# A minibinder at the aspartate loop of a molybdopterin-binding protein

An aspartate, set in a loop between two strands and close to a tyrosine and a phenylalanine, marked the binding site on this Bacteroidota molybdopterin-binding protein. The binder was a 64-residue design with two helices joined by a loop. Nothing was made or tested in the laboratory, so every structure and binding outcome here is a prediction.

Target sequence: MKLQAADLARMKRVTVSMKDRDGNEHAYTGVAVGEILEMAGVTTGKHLRGENLTKYMLVKCADGYEVLFSLAELDADFTDRTVIVADQSEGKPLPPGKGPFRLVVPGEKKPARCSFQVTELVIKFAKE

Starting binder sequence: GLSKAELMYLAEQEMYIAMKRALRKAGKALGLDYDHEVFEEFEEKNKGVIELMKKALKEAIEAQ

Predicted starting complex, target first:
Amino acid sequence: MKLQAADLARMKRVTVSMKDRDGNEHAYTGVAVGEILEMAGVTTGKHLRGENLTKYMLVKCADGYEVLFSLAELDADFTDRTVIVADQSEGKPLPPGKGPFRLVVPGEKKPARCSFQVTELVIKFAKE
Amino acid sequence: GLSKAELMYLAEQEMYIAMKRALRKAGKALGLDYDHEVFEEFEEKNKGVIELMKKALKEAIEAQ
Repeated sequence: MKLQAADLARMKRVTVSMKDRDGNEHAYTGVAVGEILEMAGVTTGKHLRGENLTKYMLVKCADGYEVLFSLAELDADFTDRTVIVADQSEGKPLPPGKGPFRLVVPGEKKPARCSFQVTELVIKFAKE
Repeated sequence: GLSKAELMYLAEQEMYIAMKRALRKAGKALGLDYDHEVFEEFEEKNKGVIELMKKALKEAIEAQ
């Protein structure tokens, strides 16, 4: 799924807090990844069982950097952590080096999966 | 139809993408890992050069 501003603007908006590299908490606003996956008809909730637990989301960035999440990491039945695709920080659009979209992963100790300039979310199955 | 402010944002965005791609490719050639923490460290160490590049882009766009 390629990310577009018009699509995210029509979805439920949430704000989460995450500690940045400066050591301070910053508010990020966007759409929960779980909501994006549900809208796209991806396996979630009570259907996320058995072989479906080997499904993952590949996050693609404009510079070619990629990270992944298991679907379980993104699911409210498995975790209280809300991973979002953010388009705002502190009520303002993201800076050009990080935006228009970034991934925000609250409480994750290393920021390597809090990627910048996210362009696409791809669902894959570890079994080929 | 884009305003000059919109053009400036897009031009800076493309500049950052190009910098990240170059850093990722150089790191791969040297057997070094790349992630966005590596880019943030690069950005901090090179803030002065990056600001000069942004200023040059702004001047070019305003001359249009």

In the starting model, binder Y34 and H36 hydrogen-bonded to that aspartate, target D63. The first helix ran alongside it and over target P95 and P96, while the second reached target F116 and R21. Each candidate introduced binder mutations into the running best and was compared with it.

## The two helices

The first candidate, E14→K + K20→M + E59→K, was predicted to enhance binding and became the running best. Only position 20 touched the target steadily. Lysine had hydrogen-bonded to target G97 and Q117, whereas methionine simply packed against D63 and Q117. Binder F39 also gained contact with target F116, and binder E40 a salt bridge to target K98. A nonpolar side chain may be easier to bury here, although no single mutation could be credited.

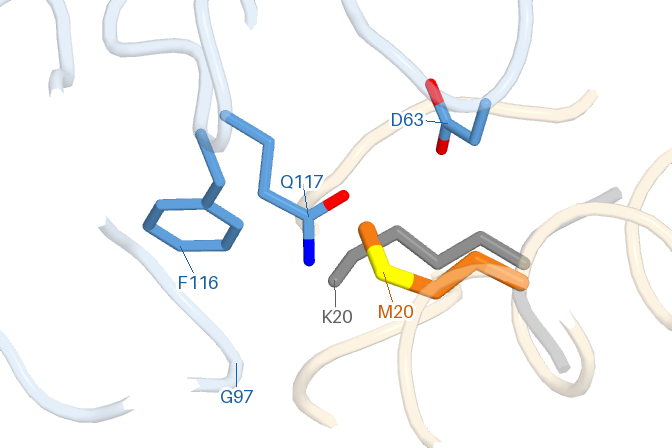
K20→M beside target D63, G97, F116 and Q117, with the old side chain gray, the new one orange and target residues blue. Each close-up shows one of several predicted models, with close polar atoms joined by dashes; the discussion ignores those that don't recur across predictions.

With R24→Y, the modelled complex seemed more loosely bound. Tyrosine rested on target G64 as arginine had, but binder Q13 lost its hydrogen bond to the target G99 backbone. Removing a positive charge near D63 may have contributed.

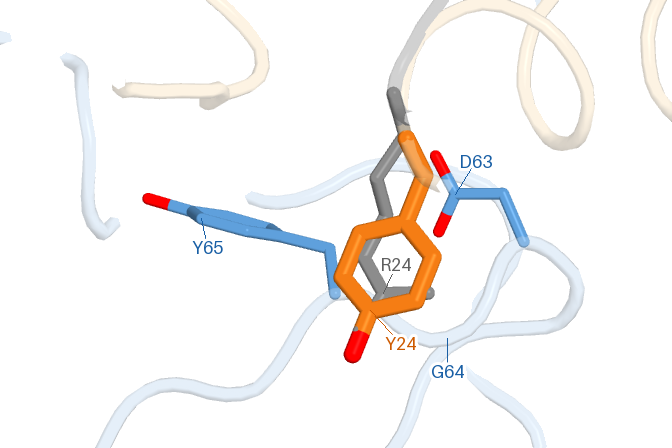
R24→Y beside target D63, G64 and Y65.

The pair E12→Q + E40→S underperformed the running best in prediction. Glutamine preserved the contact with target P96. Serine still touched target R21 but no longer reached F116 or K98, making the shortened, uncharged position 40 the likelier cause.

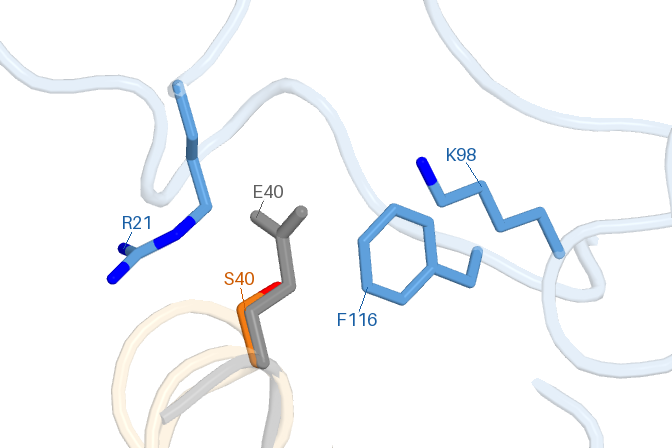
E40→S beside target R21, K98 and F116.

For R24→E + E41→F, the prediction was reduced binding. Position 24 left target G64 and only grazed D63, now with a like charge that was probably unwelcome. Position 41 hardly met target R21 before or after.

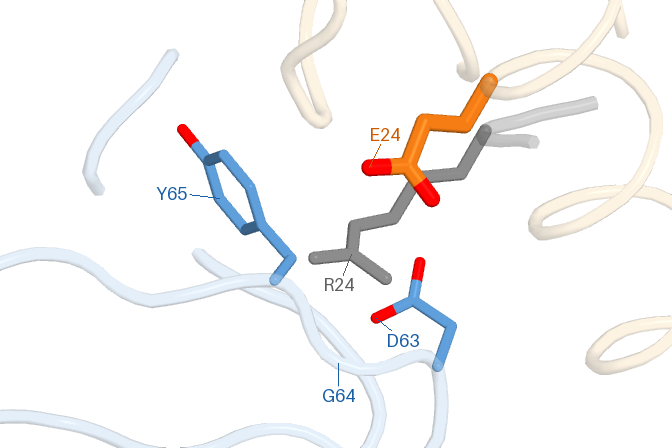
R24→E beside target D63, G64 and Y65.

With E41→P, the computed complex appeared far more loosely bound. Proline packed against target R21, yet binder Y34 lost its D63 hydrogen bond and its contact with Y65. Lacking a backbone amide hydrogen, proline may have distorted the second helix and shifted the preceding loop.

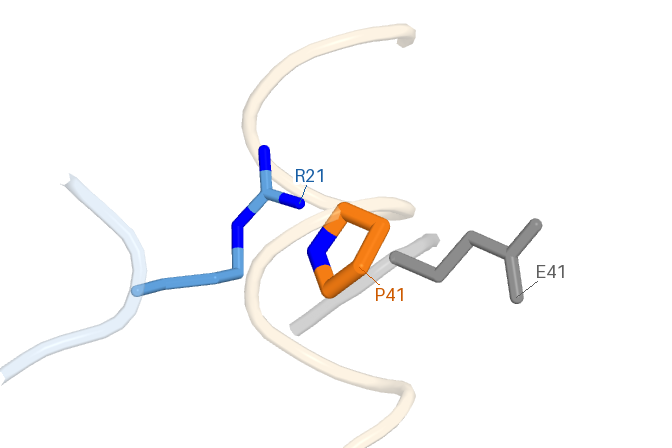
E41→P beside target R21.

## The connecting loop and its neighbours

H36→W fell far behind the running best in prediction, with no reliable docked arrangement. Histidine had nestled among target C61, Y65, S115 and F116, hydrogen-bonding to D63 and the F116 backbone. Tryptophan was probably too large for this niche and unable to reproduce both bonds.

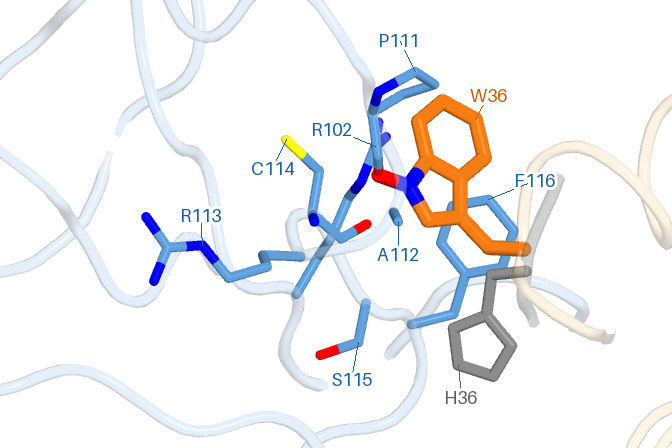
H36→W with target R102 and the stretch from P111 to F116.

D35→F was predicted to reduce binding sharply. Phenylalanine kept the contact with target Y65 and added A112, while binder I17 and F39 lost their contacts with Q117 and F116, respectively. Aspartate just before a helix often stabilizes its first turn, a role that phenylalanine could not have filled.

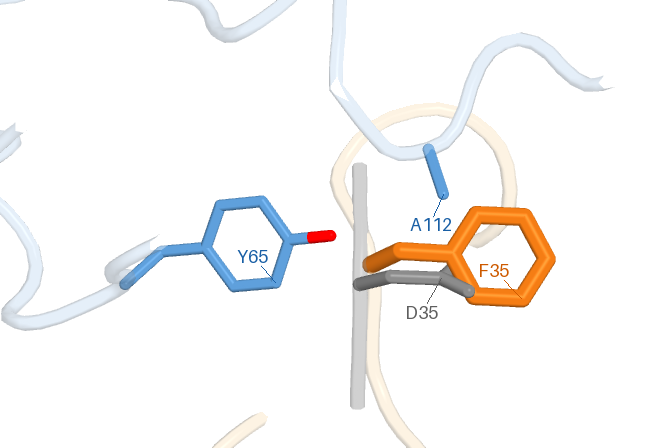
D35→F beside target Y65 and A112.

With Q13→F + H36→W, binding in the model seemed much weaker, and the binder found no dependable placement. Phenylalanine could not supply glutamine's side-chain hydrogen bonding near target G99, but tryptophan alone had already produced this outcome.

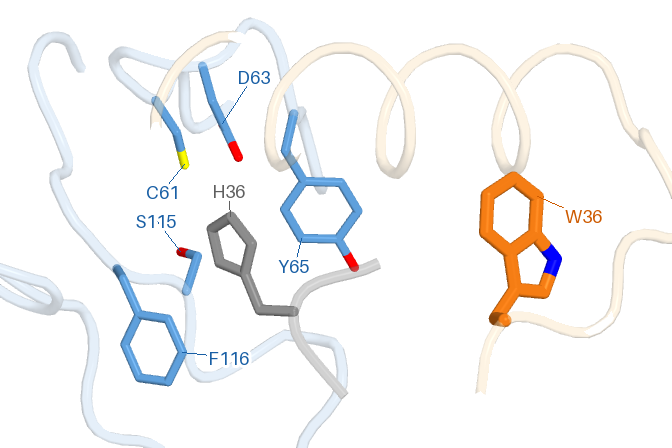
H36→W, laid onto the earlier design's pose, with target C61, D63, Y65, S115 and F116.

F39→D stood well below the running best in prediction. A ring lying against target F116 gave way to a carboxylate close to D63. Binder R24 gained a salt bridge to D63, but Y34 lost its hydrogen bond there, consistent with repulsion between the acids disturbing the site.

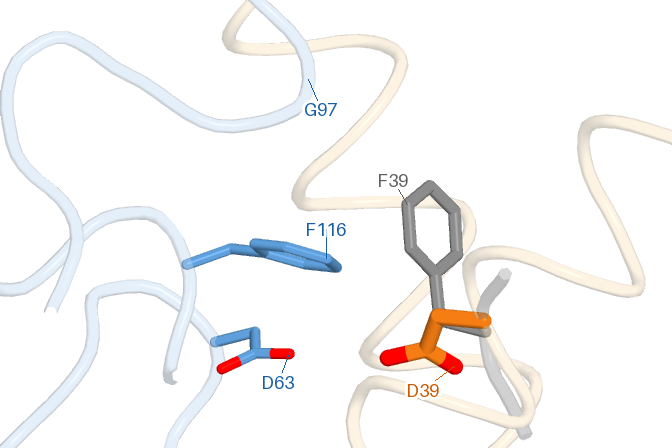
F39→D beside target D63, G97 and F116.

For R24→V + E40→K, predicted binding dropped steeply, and no trustworthy complex emerged. Valine replaced the long side chain that had reached target G64, and lysine put a positive charge where glutamate had met target R21 and K98. Either mutation could have been responsible.

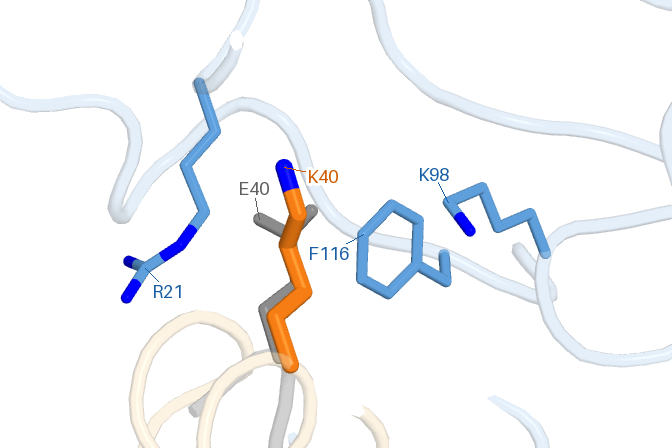
E40→K beside target R21, K98 and F116.

## The surface around target A62, D63 and Q117

With I17→T, the modelled complex seemed more tightly bound, and this candidate became the running best. Isoleucine had packed against target A62 and Q117. Threonine kept the A62 contact and hydrogen-bonded to Q117, while binder M20 gained F116 and Q13 lost its bond to G99. A branched side chain bearing both a methyl and a hydroxyl apparently suited this partly polar surface.

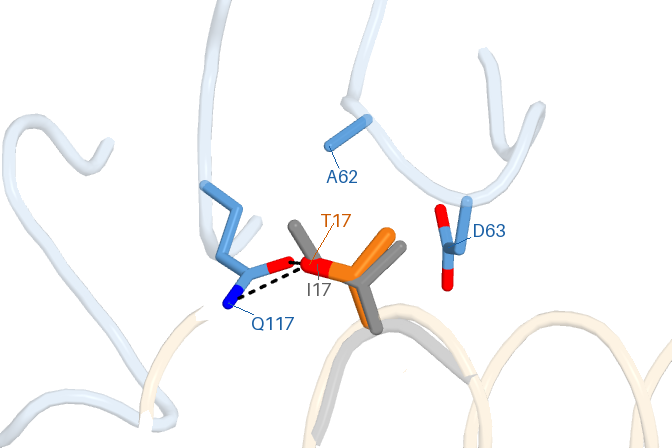
I17→T beside target A62, D63 and Q117.

The set Q13→E + Y34→N + E44→P greatly underperformed the running best in prediction and could not be placed reliably. It altered a residue touching target P96, removed the tyrosine spanning D63 and Y65, and replaced the salt-bridge partner of target R21 with a helix-breaking proline. These effects could not be separated.

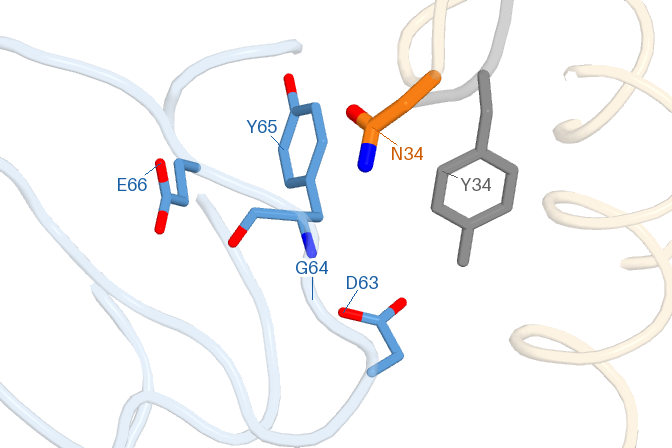
Y34→N, laid onto the earlier design's pose, with target D63, G64, Y65 and E66.

R24→Y + H36→V was predicted to weaken binding severely, leaving the binder's position uncertain. Tyrosine alone had been a milder setback on an earlier design. This pointed to valine, whose side chain could form neither of histidine's hydrogen bonds to target D63 and F116.

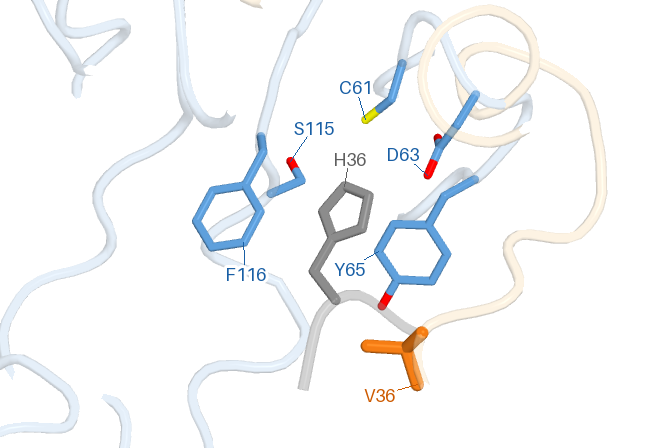
H36→V, laid onto the earlier design's pose, with target C61, D63, Y65, S115 and F116.

With Q13→D + R21→A + H36→P, the computed complex looked much looser. Aspartate hydrogen-bonded to target G97 and Q117, but alanine gave up binder R21's bond to the A62 backbone. Proline touched target Y65, A112 and F116 without either of histidine's hydrogen bonds. The new polar contacts apparently could not offset these losses.

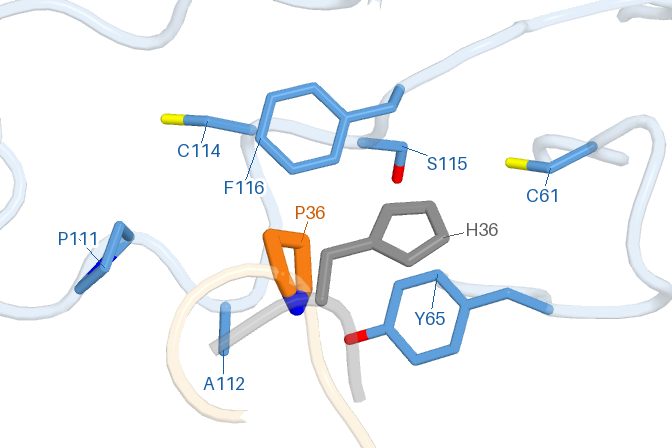
H36→P with target C61, Y65, P111, A112, C114, S115 and F116.

M20→F + E44→Y ranked far below the running best in predicted binding. Phenylalanine touched target D63 and F116 as methionine had, but binder Y34 lost its contacts with D63 and Y65, perhaps displaced by the rigid ring. Tyrosine at 44 also forfeited the salt bridge to target R21, so the cause remained ambiguous.

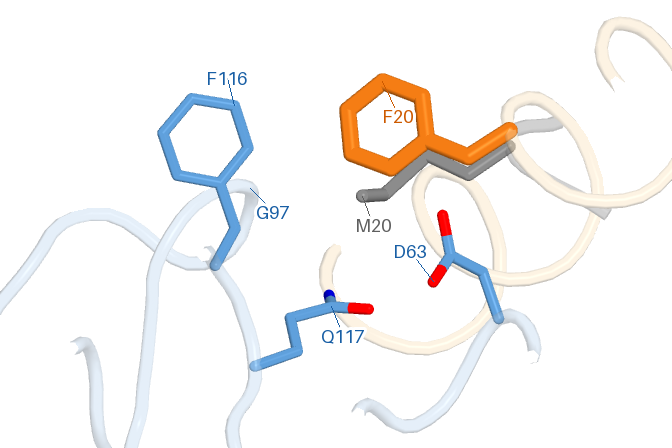
M20→F beside target D63, G97, F116 and Q117.

For T17→N, the prediction was a large loss of binding. Asparagine kept a hydrogen bond to target Q117 and exchanged packing on A62 for a bond to its backbone. Both isoleucine and threonine had packed there, suggesting that nonpolar contact mattered more than another hydrogen bond.

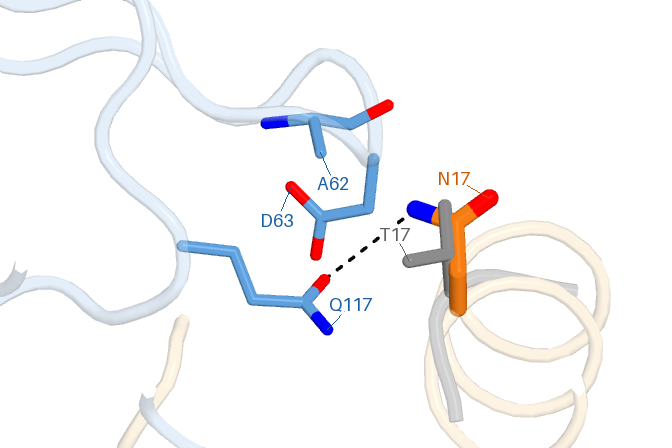
T17→N beside target A62, D63 and Q117.

With L23→V + L32→E, the modelled complex seemed more tightly bound, and both mutations were kept. Neither position touched the target steadily before or after, while binder Y16 lost contact with target P96 and F39 with F116. The contacts did not explain the gain.

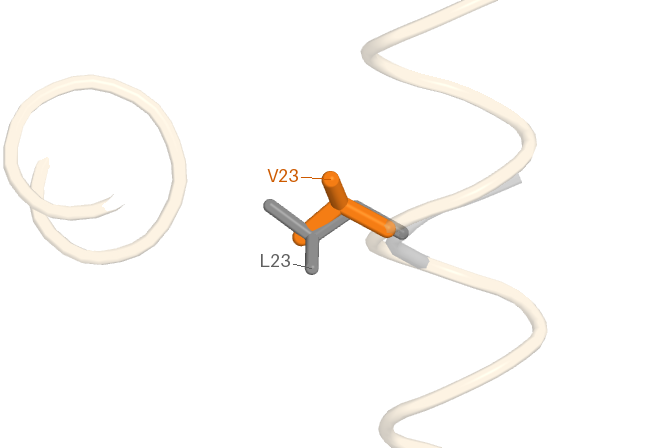
L23→V, with no target residue close enough to be drawn.

## What the target wants from a binder

The best design overall carried E14→K + I17→T + K20→M + L23→V + L32→E + E59→K. It had a confidently modelled interface and was predicted to bind far better than the starting design.

Final binder sequence: GLSKAELMYLAEQKMYTAMMRAVRKAGKALGEDYDHEVFEEFEEKNKGVIELMKKALKKAIEAQ

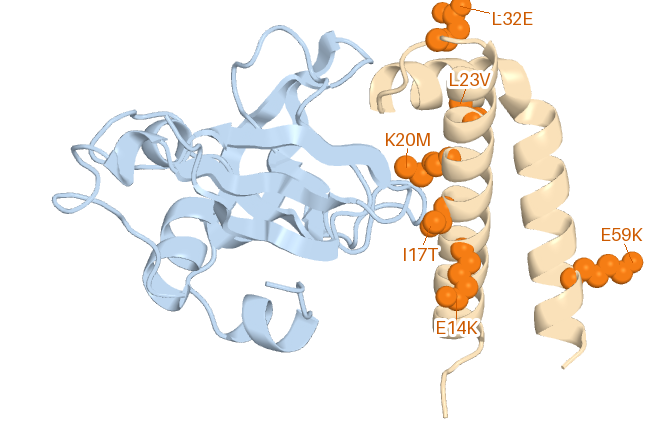
The final complex, with the target pale blue, the binder pale orange and side chains differing from the start as orange spheres.

The predictions favored surrounding target D63 with hydrogen-bond donors: binder H36, fitted between Y65 and F116, and Y34, with R21 and R24 bonding to the nearby target backbone. On the first helix, they favored threonine at 17, combining packing with a bond to target Q117, and, less certainly, flexible methionine at 20. Binder E40 and E44 complemented target K98 and R21, although both were only mutated alongside other positions. Binder Y9 covered target P95 and P96 but was never varied.

The predictions disfavored replacing H36, placing acids near target D63 at binder positions 24 or 39, and introducing phenylalanine at 35, asparagine at 17 or proline within the second helix. Added contacts did not reliably improve predicted binding, particularly when the hydrogen bonds to D63 were lost.